# A nanobody against a bacterial low-complexity protein

The starting design is a nanobody that lays its CDR3 loop along a short strand of its target, a low-complexity protein from Gammaproteobacteria.

Target: MISVHDRKGLCTLLTLEVNTLQGADLRDRNLENANLVQFDLRDVDFRGANLIGADLRLSNLSGADLRGADISAADFAGANLEGAKTDGPLIPIMSII

Starting design: QVQLVESGGGSVQAGGSLRLSCAASGRGSSSYAMAWFRQAPGKERENVAVINSGGDRTYYAESVKGRFTISRDNAKNTVYLQMNSLKPEDTAVYYCAAGEILGSGDNPYLLVYYWGQGTQVTVSS

With each chain numbered sequentially, binder P108, L110 and V112 form backbone hydrogen bonds with target I93, I91 and P89, respectively, while binder Y109 and L111 rest on the strand and nearby loops. Earlier in CDR3, L102 sits against target I71, F76 and L81, and binder G103 pairs with the backbone of F76. CDR2 and framework F37 add contacts around the strand.

All structures and effects described here are computed by a model, and none is confirmed by experiment. Each trial makes swaps in the working design, the best binder so far, and is judged against it.

## CDR3 along the strand and its neighboring loops

Trial 1 makes Y59E/N107H/P108A. Binder Y59 touches target I93 and S95, N107 has no lasting partner, and P108 both hydrogen-bonds to and rests on target I93. The result is a better predicted binder and becomes the working design. A108 keeps both interactions and adds target S95, H107 reaches target N80, and E59 shifts to target M94 and I96. Binder N47 joins the interface, V50 trades target I93 for I96, and L102 loses target I71. Broader coverage may explain the gain, though no single swap can be credited.

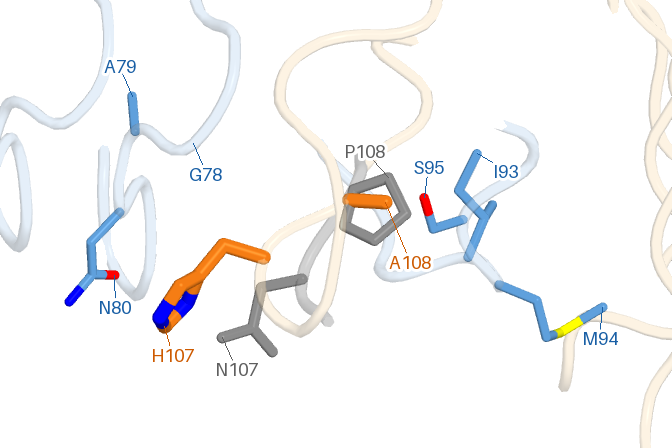
P108A and N107H near target N80, I93 and S95, with old side chains gray, new ones orange and target residues blue. Dashes in these pictures mark polar contacts in a single prediction; the text counts only contacts that most of the models share.

Trial 2 tries Y109H/L110V/L111V. Binder Y109 lies against target L81 and L90 through P92, and hydrogen-bonds to the backbone of target E82. L110 pairs with target I91 and touches I93, while L111 covers target T86, G88 and L90. The swaps are predicted to diminish binding sharply. The model cannot place this variant reliably, perhaps because three smaller side chains leave too little nonpolar surface against the strand.

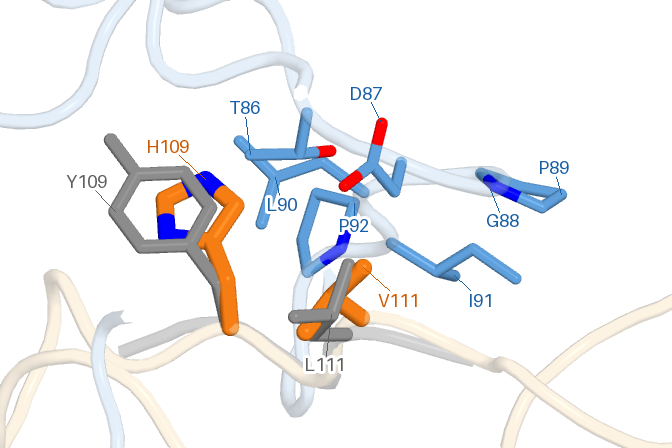
Y109H and L111V beside target T86 through P92.

Trial 3 introduces I51V/L102G/G103N. Binder I51 grazes target I96, L102 rests on target F76 and L81, and G103 pairs with the F76 backbone. The predicted effect is strongly negative, and no dependable arrangement emerges. Removing the leucine side chain or crowding the glycine's position could each be responsible.

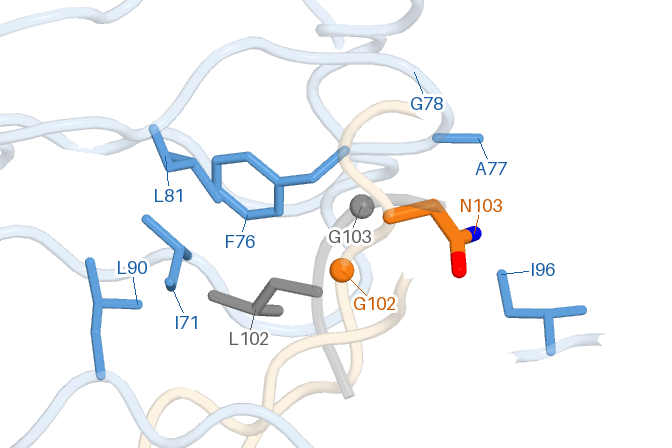
L102G and G103N near target I71, F76 and L81.

In trial 4, V50M/S104Q/L110W replaces a valine touching target I96, a serine bonded to the backbone of target G78, and the leucine at target I91 and I93. This is computed to be highly unfavorable, leaving the binder's position uncertain. All three side chains grow, so crowding is a plausible cause.

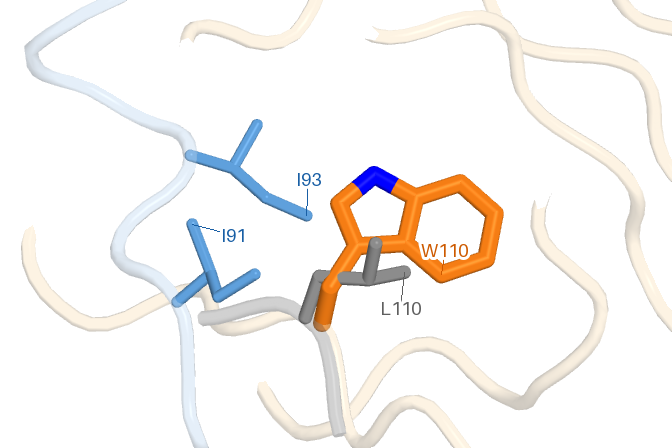
L110W beside target I91 and I93.

Trial 5 combines R57V/Y109H/V112L. Binder R57 leans on target I96, Y109 spans target L81, E82 and the strand, and V112 bonds to target P89 while touching I91. The variant is a much poorer predicted binder. H109 keeps the tyrosine's packing partners but loses the hydrogen bond to target E82. L112 retains its backbone bond without touching target I91, V57 only brushes target I96, and binder N47 and E59 both lose target M94. Several small losses seem to add up.

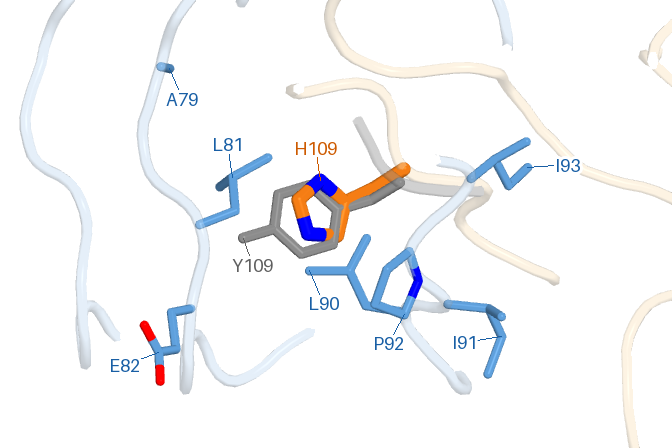
Y109H among target L81, E82 and L90 through P92.

Trial 6 makes T58V/L102E/G105S. Binder T58 skims target I96, L102 meets target F76 and L81, and the G105 backbone bonds to target S95. Predicted binding diminishes greatly, with no trustworthy complex to inspect. One likely cost is placing a charged glutamate against hydrophobic residues, which cannot replace the water it gives up.

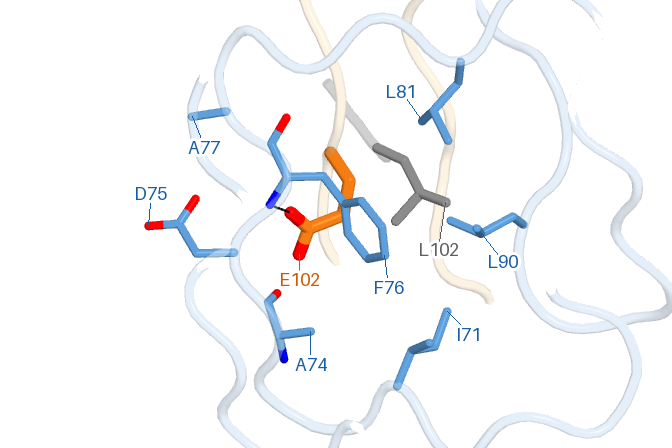
L102E near target I71, F76, L81 and L90.

Trial 7, L102A/Y109S/L110T, changes the leucine on target F76 and L81 together with the tyrosine and leucine along target L90 through I93. The effect is computed to be very unfavorable, and the model settles on no clear placement. Small or polar replacements probably strip hydrophobic contact from both patches at once.

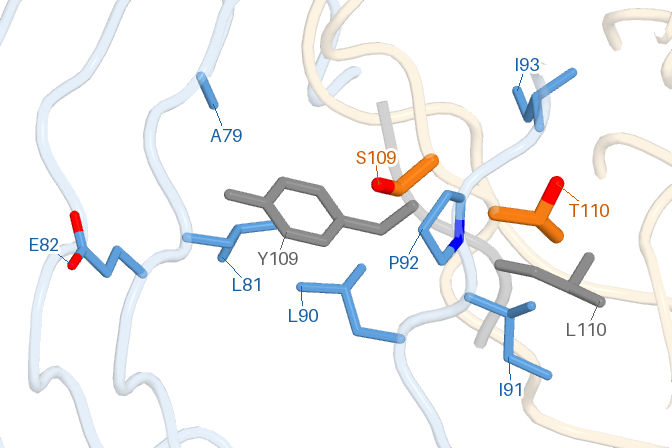
Y109S and L110T beside target L81 and L90 through I93.

## CDR2 and the ends of the strand

Trial 8 tests N52M/R57M/Y109R. Binder N52 scarcely reaches target I96, R57 rests on it, and Y109 bridges the target strand to L81 and E82. The predicted effect is negative. Both methionines contact target I96, and R109 holds target L90 through P92 but loses L81 and E82. A flexible, charged chain may fill this space less well than a broad aromatic ring.

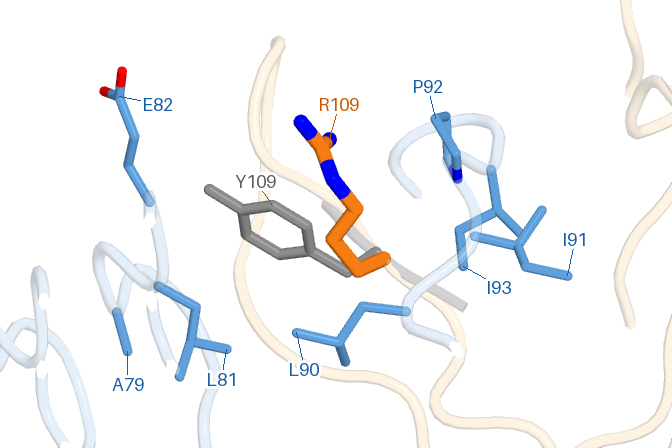
Y109R near target L81, E82 and L90 through P92.

Trial 9 makes the single swap V112H, where valine bonds to the backbone of target P89 and touches I91. This gives a poorer predicted binder. H112 leaves both partners for target I71, and binder Y113 takes them over. Binder R57, Y109 and L111 lose their links to target I96, E82 and G88, respectively. The rearrangement suggests that histidine fits badly in the valine's place.

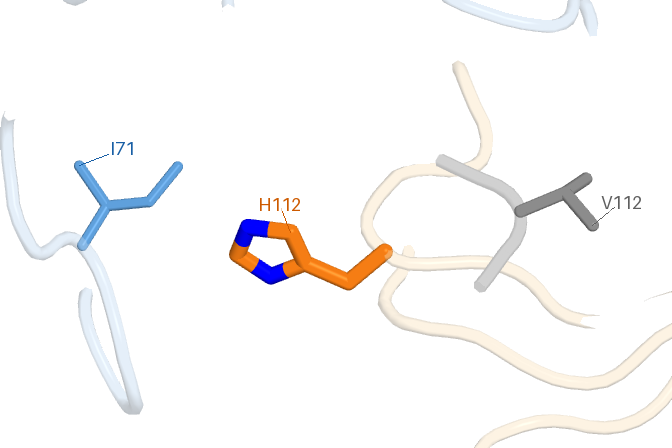
V112H near target I71, with the old binder laid onto the new pose.

Trial 10 tries T58F at a CDR2 residue that only grazes target I96. Predicted binding is essentially unchanged, and the swap is not kept. Phenylalanine makes the same marginal contact, so its extra bulk apparently finds little to engage.

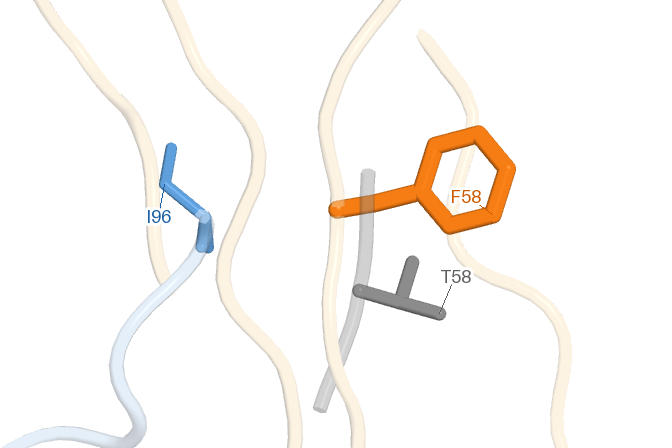
T58F near target I96.

## The target loop from I71 to L81

Trial 11 makes L102S alone, replacing the leucine that lies on target F76 and L81. The swap is predicted to diminish binding severely, and the complex can no longer be modelled with confidence. Here the loss belongs to one position. A short, polar serine presumably cannot cover the hydrophobic patch, and losing this leucine may also account for much of trials 3, 6 and 7.

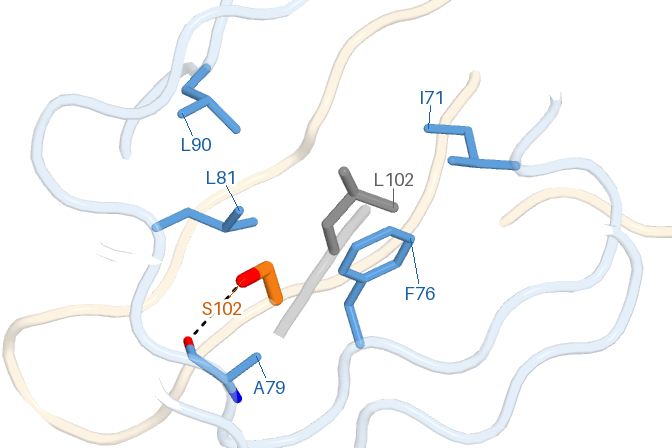
L102S near target I71, F76 and L81.

Trial 12 brings together T58V/L102F/L110G. Binder T58 brushes target I96, L102 contacts target F76 and L81, and L110 lies along target I91 and I93. The outcome is a far poorer predicted binder with no reliable placement. Phenylalanine is hydrophobic but may be the wrong shape, while glycine may loosen the backbone pairing. The trial cannot separate these explanations.

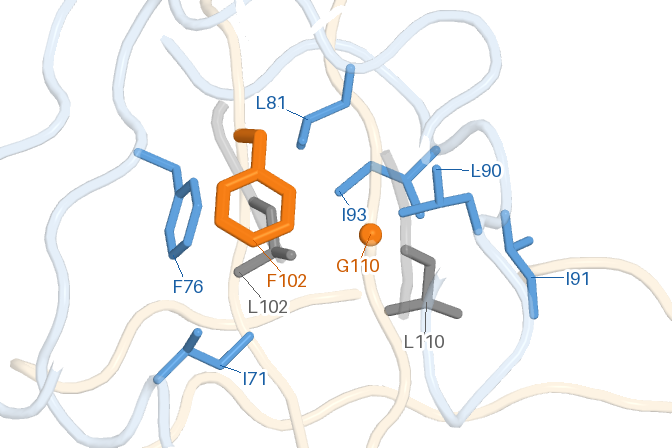
L102F and L110G with target F76, L81, I91 and I93.

Trial 13 makes E100R, at a CDR3 glutamate with no consistent target contact. The predicted effect is positive, and the swap enters the working design. R100 hydrogen-bonds to the backbone of target I71 and A74. Arginine's long side chain can donate hydrogen bonds to backbone carbonyls, which a charged glutamate cannot do, and this likely gives CDR3 an extra anchor.

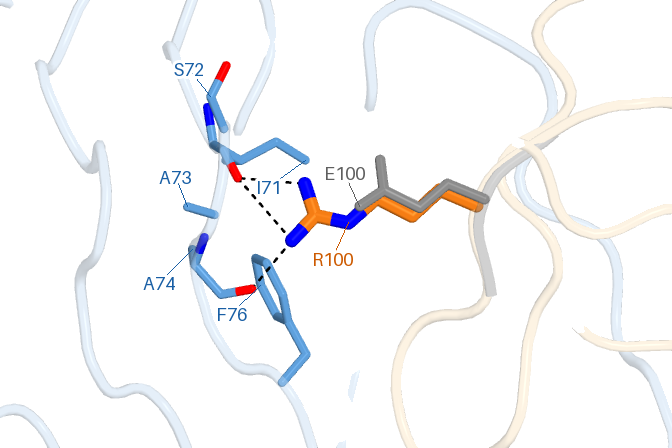
E100R beside target I71 through A74.

## The two stretches of CDR3

Trial 14 tests V112A. In the working design, this valine bonds to the backbone of target P89 and nestles against P89 and I91. The swap is computed to be unfavorable. Alanine preserves the hydrogen bond but loses both packing contacts, suggesting that valine's branched side chain contributes beyond the backbone pairing.

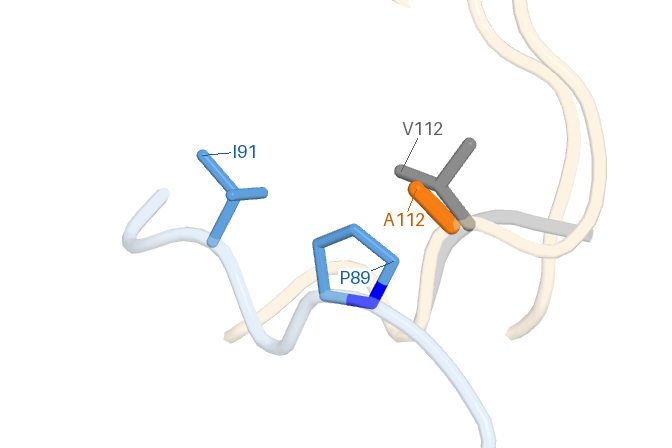
V112A beside target P89 and I91.

Trial 15 introduces A33G/N52D/Y109W. Binder A33 in CDR1 has no regular partner, N52 skims target I96, and Y109 sits on target L81 and L90 through P92. Together the swaps are predicted to boost binding, and all are carried forward. W109 keeps those contacts and adds target N80 and E82, while G33 and D52 make no steady contact. Binder F37 gains target P89, N47 and V50 gain target I91, and N47 releases target I93 and M94. The larger ring is the likeliest contributor, although the other swaps could act indirectly.

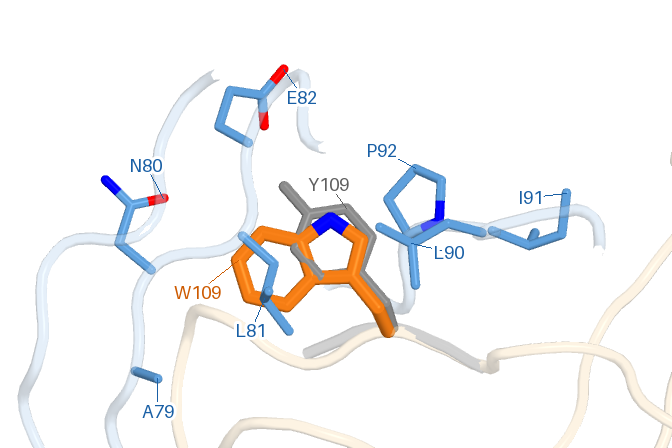
Y109W among target N80, L81, E82 and L90 through P92.

Trial 16 makes G103R, replacing the glycine that pairs with the backbone of target F76. The predicted effect is strongly negative, and the model finds no convincing bound arrangement. Consistent with trial 3, this close backbone approach may leave no room for a larger side chain, or may need a conformation that glycine adopts most easily.

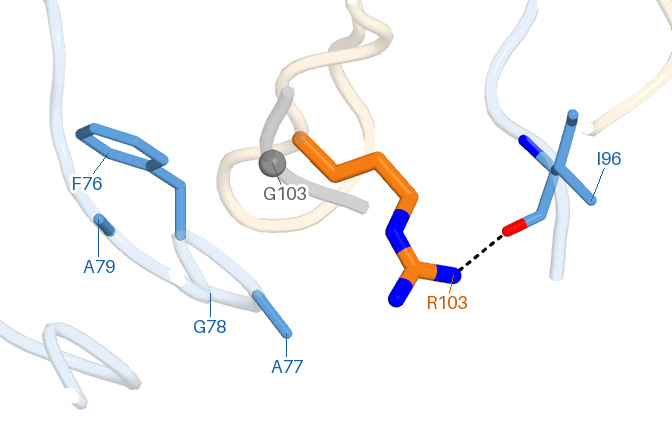
G103R near target F76 through A79.

## The whole interface

The best design overall comes from trial 15. It carries A33G/N52D/Y59E/E100R/N107H/P108A/Y109W and is a much better predicted binder than the start, with a confidently modelled interface.

Final design: QVQLVESGGGSVQAGGSLRLSCAASGRGSSSYGMAWFRQAPGKERENVAVIDSGGDRTEYAESVKGRFTISRDNAKNTVYLQMNSLKPEDTAVYYCAAGRILGSGDHAWLLVYYWGQGTQVTVSS

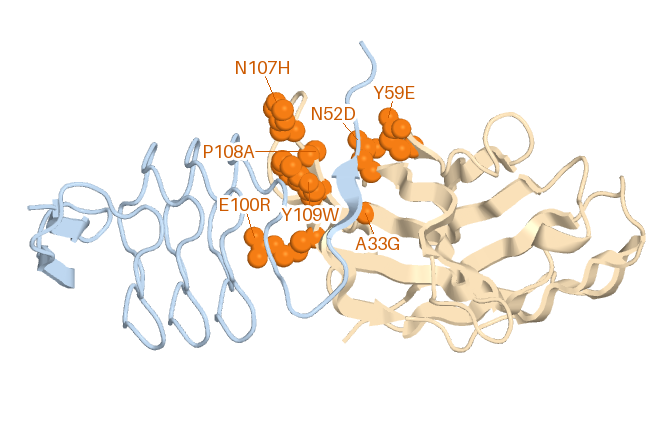
The final complex, with the target pale blue, the binder pale orange and side chains that differ from the start as orange spheres.

The predictions favor a binder that pairs its backbone with target P89, I91 and I93 through positions 112, 110 and 108, and covers the adjacent hydrophobic surface. At binder position 109 they favor a large aromatic, tyrosine or tryptophan, reaching from the strand to target L81. Leucines at 110 and 111 also appear worth keeping, although the evidence at 109 through 111 comes only from combined swaps.

Single swaps give firmer guidance. They favor leucine at binder position 102 against target F76 and L81, glycine at 103 beside the F76 backbone, a compact branched valine at 112, and arginine at 100 to bond with the backbone of target I71 and A74. Extra bulk at binder position 58 brings no predicted gain. The changes to avoid, by these predictions, are small or polar residues at 102, bulky ones at 103, shrinking or enlarging 112, and trimming the hydrophobic side chains that line the strand.